# Designing a minibinder against an NAD-dependent epimerase/dehydratase domain-containing protein

Target, from Gammaproteobacteria: MIILGCGYIGRLVAAVSIEHGEAVVGVVRSEASVSSVAAIGAEALRLDLAHDDLDGLHATDELVFHFAPPPGHGSEDSNTSRLLDSFTRCGHPRRLVYISTTGVYGDCDGAWVDETWPARPGTSRSMRRWDAEQQLRRWSSESGSELVILRVAGIYACDRLPLQRIREAQPVLSADQAPWSNRIHADDLVQICLAAMTRAPNGALYNVCDGNPSTMTDYFCRIADTAGLPRPPQISLAEASGQLSEGMLSYLKESRRLSNRRLLRELGLQLRFPTLADGLADCFPAP

Starting binder: SDEEVEDQLLEFLRRYLNLDDFVSDDEMFFFLSELDNMSAKQLKKFIKKLREKYGPDSPEYKRALEYMEEFFRESNPEKYELFKRIVEEVNR

This is the structural model for those sequences.
């Protein structure tokens, strides 16, 4: 098993896979990350998808998690292009599971969105993820290698909450004007990644979220309440518009509610944290 | 304080660009929002701090500058030209 971009989520996936008897190679770009991967019992491989020779991956007939992001520029994912060229030269994996983003949908005007919704990315960042999806689908069709694509919503975990920003009283949009946002607890993302590798039909595409969207303002307010901190001050969209660039206003206006029904039905999963309240209760247990 | 914000932004860049961790949508919005609102003086100080942390020839520094350049080009063209001039000045 190979994990490309073996960071926080990659290490959690690796740990579970090793416990189940899998040999795991974790691919990272930095020497500090090598130590973190080795500490969990995986083989660490330091490799830069953008610049290094990828023919040494030995991916033939392997299970591959592709968690590595695109480059930080352009509208295309050249890292995925170079990876797929290496598979063509050296042999193809048995299955690849790719982490994409729900940003590929662009603005949906707050609509409920399932996986039949057209991809209309509104930023270069989302365009690179969409390009990677298209490359991977063409490659899977041509090579016969299996593919599962996960469009992941905003990941949260107990040690990654915006507590400092809340303590600093950074403002949020008023509750009635804030866009919809979607989330997935990191532990649920890990179980979904493993299920996608073992149980998903070939060619599957899933929205990865808890299916319980709320506003970005609700997210901050619930964290503040649960942590015993004051709620952030709220400002109107009109007031925020006078303070933000055109690009930042465009980001705030992207709004969608993600359905997870396909994920739950096809993978037969129960989420450990089906709501933000459940996830935060675990982070801040009652005295 | 300005120093605490700079440290948060440096940690964000380490996590997002080096794949050592994940970032949430709120962390992404926070980072872009703070970057978008920096004065010329604040931006120059931040780029100097980034260069000092990683070194001028490191891939980490180069990836960070590419990401910031792409953000300004796409989202804040007025600051894009300022950013380019500051980078040239800092790397001289």
């Amino acid at each position: 098993m190979i994990i490309l971009g073996c960071g926080y989520i990659g290490r959690l996936v690796a740990a579970v896979s090793i416990e189940h008897g899998e040999a795991v190679v974790g691919v990272v770009r930095s020497e500090a990350s090598v130590s973190s991967v080795a500490a969990i019992g995986a083989e660490a491989l330091r490799l830069d998808l953008a610049h290094d020779d990828l023919d040494g991956l030995h991916a033939t007939d392997e299970l591959v998690f592709h968690f590595a992001p695109p480059p930080g520029h352009g509208s295309e994912d050249s890292n995925t292009s170079r990876l797929l060229d290496s598979f063509t030269r050296c042999g193809h994996p048995r299955r690849l599971v790719y982490i994409s983003t729900t940003g590929v949908y662009g603005d949906c005007d707050g609509a409920w969105v399932d996986e039949t919704w057209p991809a209309r990315p509104g930023t270069s960042r989302s365009m690179r993820r969409w390009d990677a999806e298209q490359q991977l689908r063409r490659w899977s069709s041509e090579s016969g290698s299996e593919l599962v694509i996960l469009r992941v919503a905003g990941i949260y975990a107990c040690d990654r909450l915006p507590l400092q920003r809340i303590r600093e009283a950074q403002p949020v949009l008023s509750a009635d004007q804030a866009p919809w946002s979607n989330r997935i607890h990191a532990d649920d993302l890990v179980q979904i990644c493993l299920a996608a590798m073992t149980r998903a039909p070939n060619g599957a595409l899933y929205n990865v979220c808890d299916g319980n969207p709320s506003t970005m303002t609700d997210y901050f307010c619930r964290i503040a309440d649960t942590a015993g901190l004051p709620r952030p001050p709220q400002i109107s969209l009109a007031e925020a518009s006078g303070q933000l660039s055109e690009g930042m206003l465009s980001y705030l206006k992207e709004s969608r509610r993600l359905s997870n029904r396909r994920l739950l039905r096809e993978l037969g999963l129960q989420l450990r944290f089906p709501t933000l309240a459940d996830g935060l209760a675990d982070c801040f247990p009652a005295p | 304080s300005d120093e605490e914000v700079e440290d948060q932004l440096l940690e964000f860049l380490r996590r997002y660009l080096n794949l050592d961790d994940f970032v949430s949508d709120d962390e992404m919005f926070f980072f872009l929002s703070e970057l978008d609102n920096m004065s010329a003086k604040q931006l120059k100080k931040f780029i100097k701090k980034l260069r000092e942390k990683y070194g001028p020839d490191s891939p980490e520094y180069k990836r960070a500058l590419e990401y910031m350049e792409e953000f300004f080009r796409e989202s804040n063209p007025e600051k894009y030209e300022l950013f380019k001039r500051i980078v040239e000045e800092v790397n001289r």

All structures and binding outcomes here come from computation, and none has been measured.

## Round 1: Aspartate in place of Glu4, methionine in place of Leu32, glutamine in place of Glu70

How does the starting binder respond to these mutations in three helices?

Prediction: Affinity holds steady, so the start remains the working design. Asp4 still faces the like charge of target Glu168, and Met32 still packs against target Met248. Neutral Gln70 gives up a salt bridge to target Arg128 and a hydrogen bond to target Ser124, which the combination tolerates.

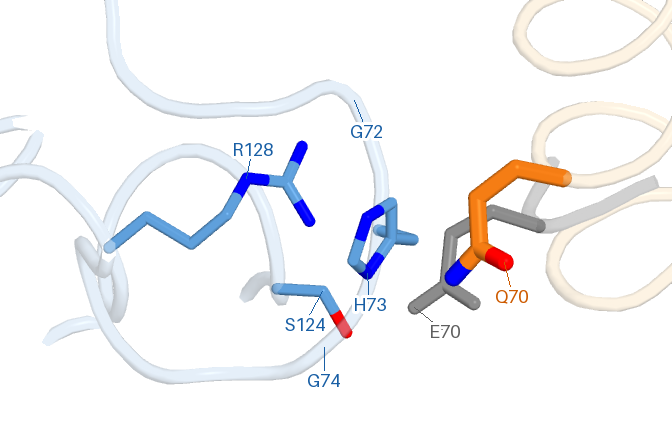
Glutamine in place of Glu70 near target His73, Ser124 and Arg128, with the old side chain gray, the new one orange and target residues blue. Here and below, any dashes link polar atoms that lie close in one sampled model; the discussion ignores those that don't recur across predictions.

## Round 2: Tyrosine in place of Leu32, proline in place of Glu34, serine in place of Asp36

What follows from three mutations in the binder's second helix?

Prediction: Affinity falls sharply, and no reliable complex emerges. Leu32 and Asp36 originally rest on target Met248, with Asp36 also hydrogen-bonding to target Ser245. Glu34 makes little contact, but proline there could disrupt the helix. No single cause is isolated.

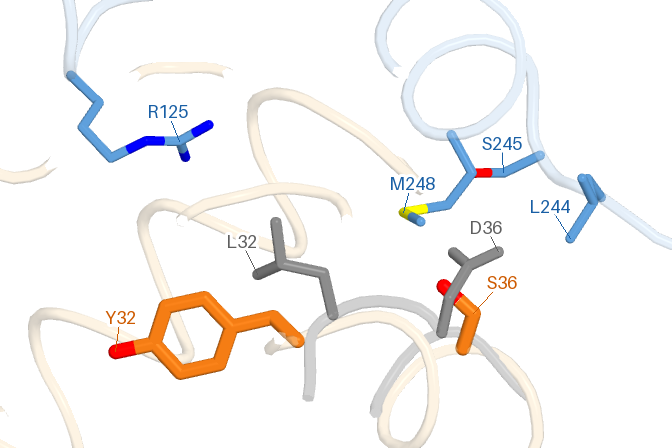
Serine in place of Asp36 and tyrosine in place of Leu32, overlaid on the earlier pose near target Ser245 and Met248.

## Round 3: Proline in place of Phe29, phenylalanine in place of Tyr67, methionine in place of Glu70

How do these mutations in the binder's second and fourth helices fare?

Prediction: Affinity falls steeply, leaving the binder's placement uncertain. Phe29 normally covers target Met248, Tyr251 and Leu252; proline removes its aromatic ring and may distort the helix. Methionine cannot reproduce Glu70's salt bridge, while Tyr67 only grazes the target to begin with.

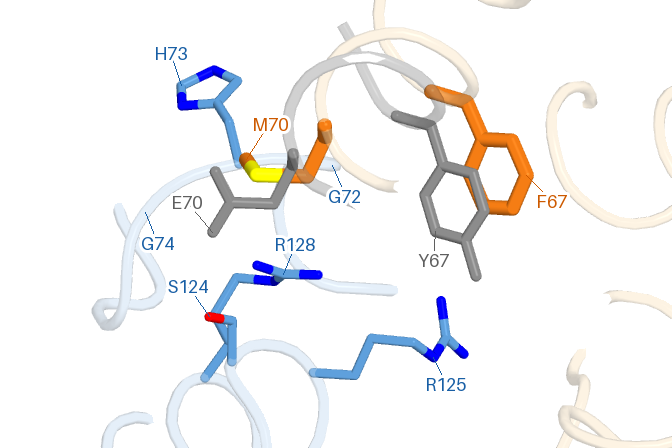
Methionine in place of Glu70 and phenylalanine in place of Tyr67, near target Gly72, His73 and Arg128.

## Round 4: Phenylalanine in place of Tyr16, tyrosine in place of Asp21, asparagine in place of Arg63

What happens when the binder loses two charges and its aromatic groups change?

Prediction: Affinity is essentially unchanged, and the mutations are dropped. Phe16 packs more closely on target Arg125. Position 21 trades a salt bridge with target Arg160 for packing on target Ala68, Pro69 and Pro70. Asn63 removes a like charge beside target Arg29 but loses packing there. Gains and losses may cancel.

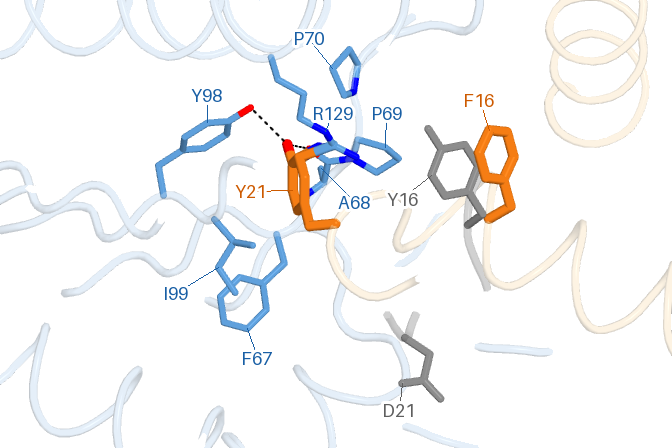
Tyrosine in place of Asp21 and phenylalanine in place of Tyr16, with the old binder overlaid on the new pose near target Ala68, Pro69 and Pro70.

## Round 5: Tyrosine in place of Phe22

What does a hydroxyl do on this binder loop residue?

Prediction: Affinity stays about level, so Phe22 remains. Phenylalanine contacts target Ile9 and Ile155. Tyrosine leaves the former, reaches target Ile99, Arg129 and Val152, and hydrogen-bonds to that valine's backbone. The cost of burying a polar group may offset these additions.

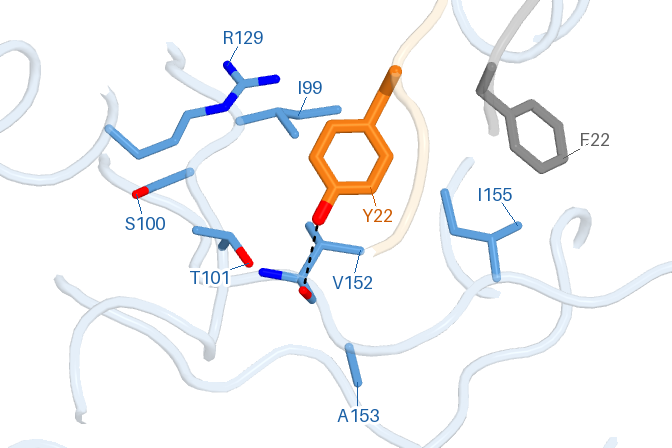
Tyrosine in place of Phe22, with the old binder overlaid on the new pose near target Ile99, Val152 and Ile155.

## Round 6: Isoleucine in place of Phe22

How does a branched side chain fare at the same position?

Prediction: Affinity rises greatly, and this becomes the working design. Ile22 keeps target Ile9 and Ile155 and adds target Phe67 and Ile99, suggesting that it fits this hydrophobic pocket better than either ring. Nearby, binder Tyr16 and Asn18 gain backbone hydrogen bonds, although binder Glu70 loses its salt bridge.

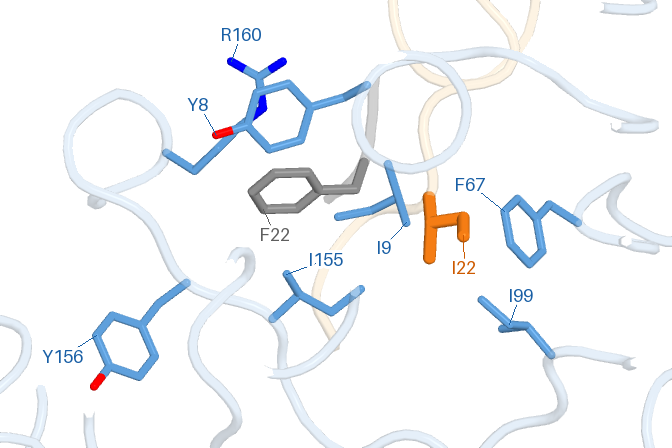
Isoleucine in place of Phe22 among target Ile9, Phe67, Ile99 and Ile155.

## Round 7: Leucine in place of Phe30

What does an aliphatic replacement do in the binder's second helix?

Prediction: Affinity falls, so Phe30 stays. Both side chains pack on target Arg165, and leucine even adds target Phe220, so the contacts do not explain the decline. A flat ring may suit the arginine better.

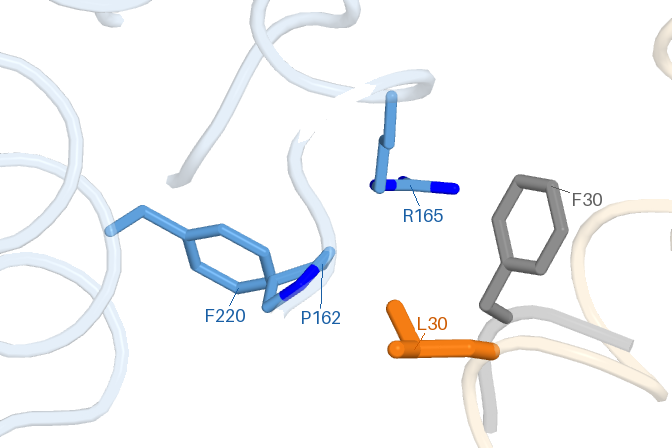
Leucine in place of Phe30 near target Arg165 and Phe220.

## Round 8: Aspartate in place of Glu27, glutamate in place of Phe29

What if this binder helix becomes more acidic?

Prediction: Affinity falls a long way, with no dependable binding arrangement. Glu27 has no consistent target partner, whereas Phe29 lies on target Met248, Tyr251 and Leu252. Putting a charge on that largely nonpolar patch is the likelier cause.

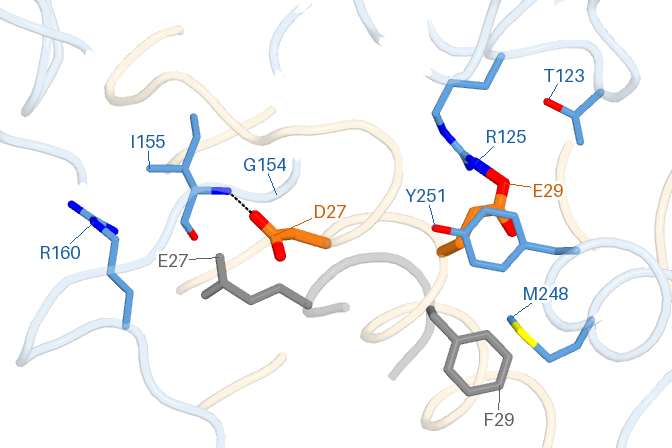
Glutamate in place of Phe29 and aspartate in place of Glu27, near target Arg160, Met248 and Tyr251.

## Round 9: Aspartate in place of Met28, aspartate in place of Arg63

How does the binder fare with acids facing two target arginines?

Prediction: Affinity falls, and neither mutation is kept. Asp28 largely loses methionine's packing against target Arg125. Position 63 swaps a salt bridge with target Asp48 for one with target Arg29. The lost packing may matter more, though the pair cannot be separated.

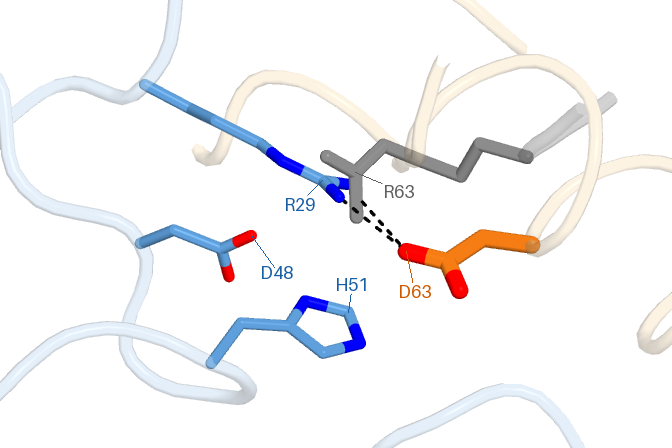
Aspartate in place of Arg63 near target Arg29 and Asp48.

## Round 10: Arginine in place of Asp26, valine in place of Phe29, aspartate in place of Glu34

What comes of these mutations along the binder's second helix?

Prediction: Affinity falls markedly. Arg26 gains hydrogen bonds to target Ser181 and Asn182 but approaches positive target Arg183. Asp34 preserves the salt bridge to target Arg165, while the smaller Val29 loses target Met248. Every replacement of Phe29 so far accompanies a large decline, though always alongside other mutations.

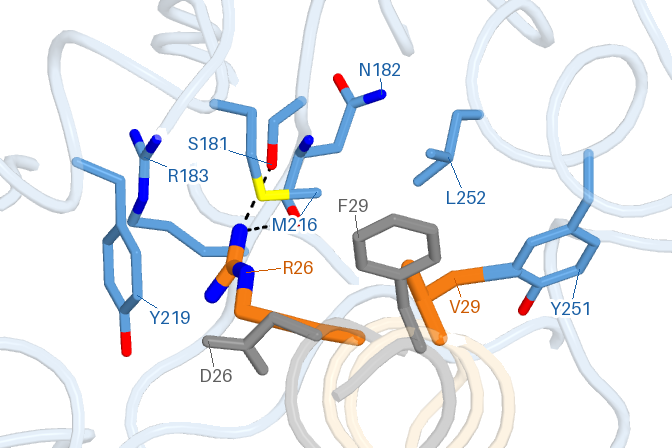
Arginine in place of Asp26 and valine in place of Phe29, near target Ser181, Arg183, Tyr251 and Leu252.

## Round 11: Tyrosine in place of Leu32, aspartate in place of Glu70, alanine in place of Ser75

What is the combined effect in the binder's second and fourth helices?

Prediction: Affinity rises, and all three join the working design. Tyr32 maintains packing on target Met248, and Asp70 restores the salt bridge to target Arg128. Where serine makes only glancing contact, Ala75 settles against target Gly247, with backbone hydrogen bonds to it and target Ser245. The credit cannot be divided, but tyrosine alone seems unlikely to explain round 2.

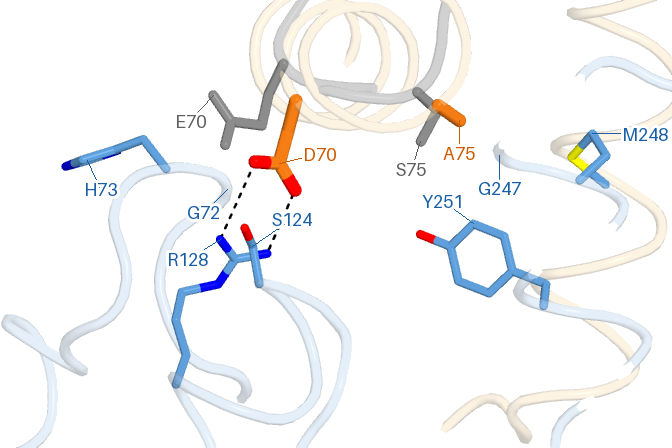
Aspartate in place of Glu70 and alanine in place of Ser75, near target Arg128 and Gly247.

## Round 12: Tryptophan in place of Arg15, tyrosine in place of Glu74

What do aromatic rings do at two charged binder positions?

Prediction: Affinity falls heavily. Trp15 replaces a like-charge encounter with packing on target Arg160. Tyr74, however, abandons glutamate's hydrogen bonds to target Ser124 and shifts toward target Gly122. Binder Tyr16 and Asn18 also lose backbone hydrogen bonds, so the added bulk may unsettle the interface more widely.

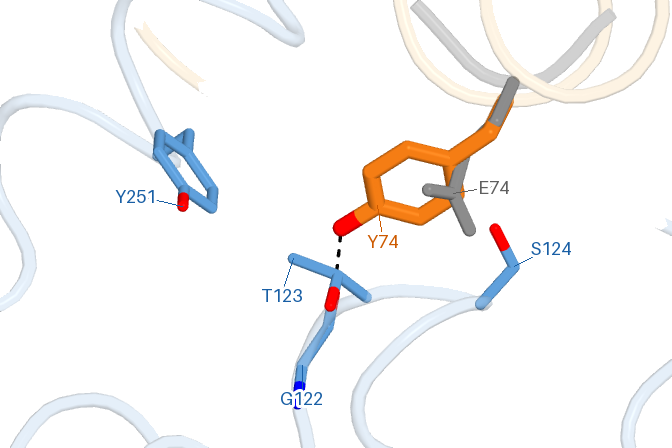
Tyrosine in place of Glu74 near target Gly122, Thr123 and Ser124.

## Round 13: Valine in place of Asn18, leucine in place of Ser33

What happens when two polar binder residues become hydrophobic?

Prediction: Affinity rises, and both mutations enter the working design. Val18 preserves the hydrogen bonds to target Ser30 and Ser33, which use the binder's backbone. Leu33 packs against target Met248, which serine scarcely reaches. That added nonpolar contact is a plausible cause, although neither mutation is tried alone.

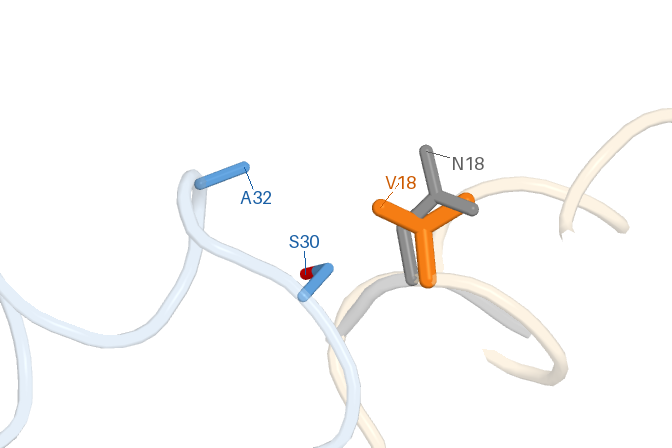
Valine in place of Asn18 near target Ser30 and Ala32.

## Round 14: Alanine in place of Glu4

Does this charge in the binder's first helix matter?

Prediction: Affinity barely moves, and Glu4 stays. Alanine removes the like charge near target Glu168 and makes little contact itself, suggesting that any repulsion here is weak.

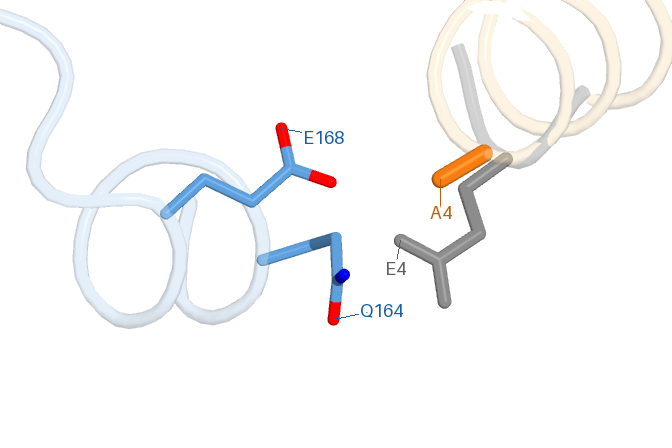
Alanine in place of Glu4 near target Gln164 and Glu168.

## Round 15: Glutamate in place of Arg63

What does this charge reversal in the binder do by itself?

Prediction: Affinity remains much the same, so Arg63 stays. Arginine pairs with target Asp48 while lying against target Arg29; glutamate pairs with that arginine instead. The site appears to accept either charge, which points toward Asp28 as the problem in round 9.

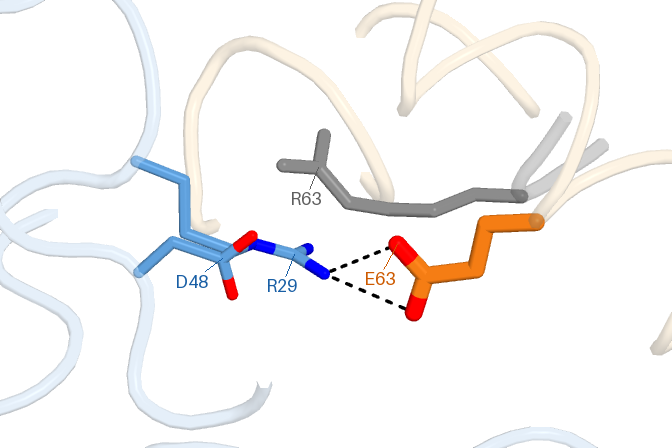
Glutamate in place of Arg63 near target Arg29 and Asp48.

## Round 16: Isoleucine in place of Val23

What does an extra carbon do in the binder's loop?

Prediction: Affinity shows no clear change, and Val23 remains. Both residues hydrogen-bond to target Arg125 through their backbone, which probably explains the tolerance.

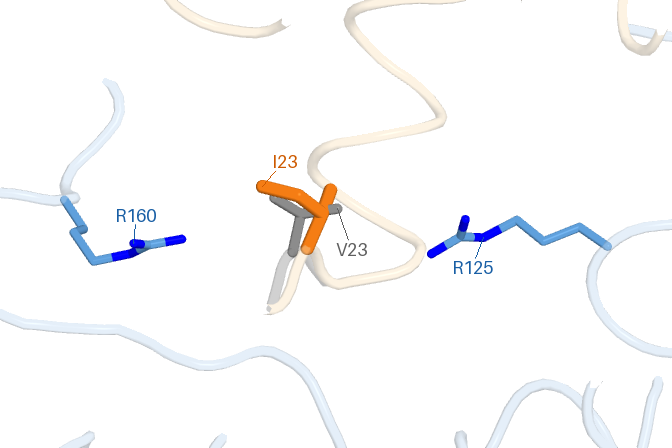
Isoleucine in place of Val23 near target Arg125 and Arg160.

## The resulting design

The best design combines the mutations of rounds 6, 11 and 13. Its predicted affinity is far above the start's, and its interface is modelled with confidence.

Final binder: SDEEVEDQLLEFLRRYLVLDDIVSDDEMFFFYLELDNMSAKQLKKFIKKLREKYGPDSPEYKRALEYMEDFFREANPEKYELFKRIVEEVNR

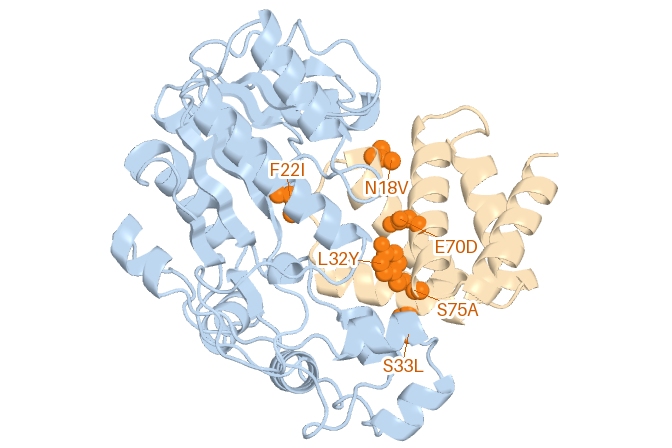
The final complex, with the target pale blue, the binder pale orange and side chains that differ from the start as orange spheres.

## What this target wants from a binder

The predictions most clearly favor isoleucine over an aromatic ring at binder position 22, in the pocket formed by target Ile9, Phe67, Ile99 and Ile155. They also favor phenylalanine at binder position 30, against target Arg165.

Evidence from combined mutations supports hydrophobic coverage around target Met248 and Tyr251 by binder Phe29, Tyr32 and Leu33, with small Ala75 against target Gly247. It also supports binder Met28 on target Arg125, and acidic binder residues at 36, 70 and 74 meeting target Ser245, Arg128 and Ser124, respectively. Binder positions 16 to 18 supply backbone hydrogen bonds, with valine suitable at 18, while positions 4, 23 and 63 allow some latitude.

The predictions discourage proline in the second helix, small or charged replacements for Phe29, aspartate at 28, and paired bulky rings at 15 and 74. Removing a like charge or adding a contact is not, by itself, enough to raise predicted affinity.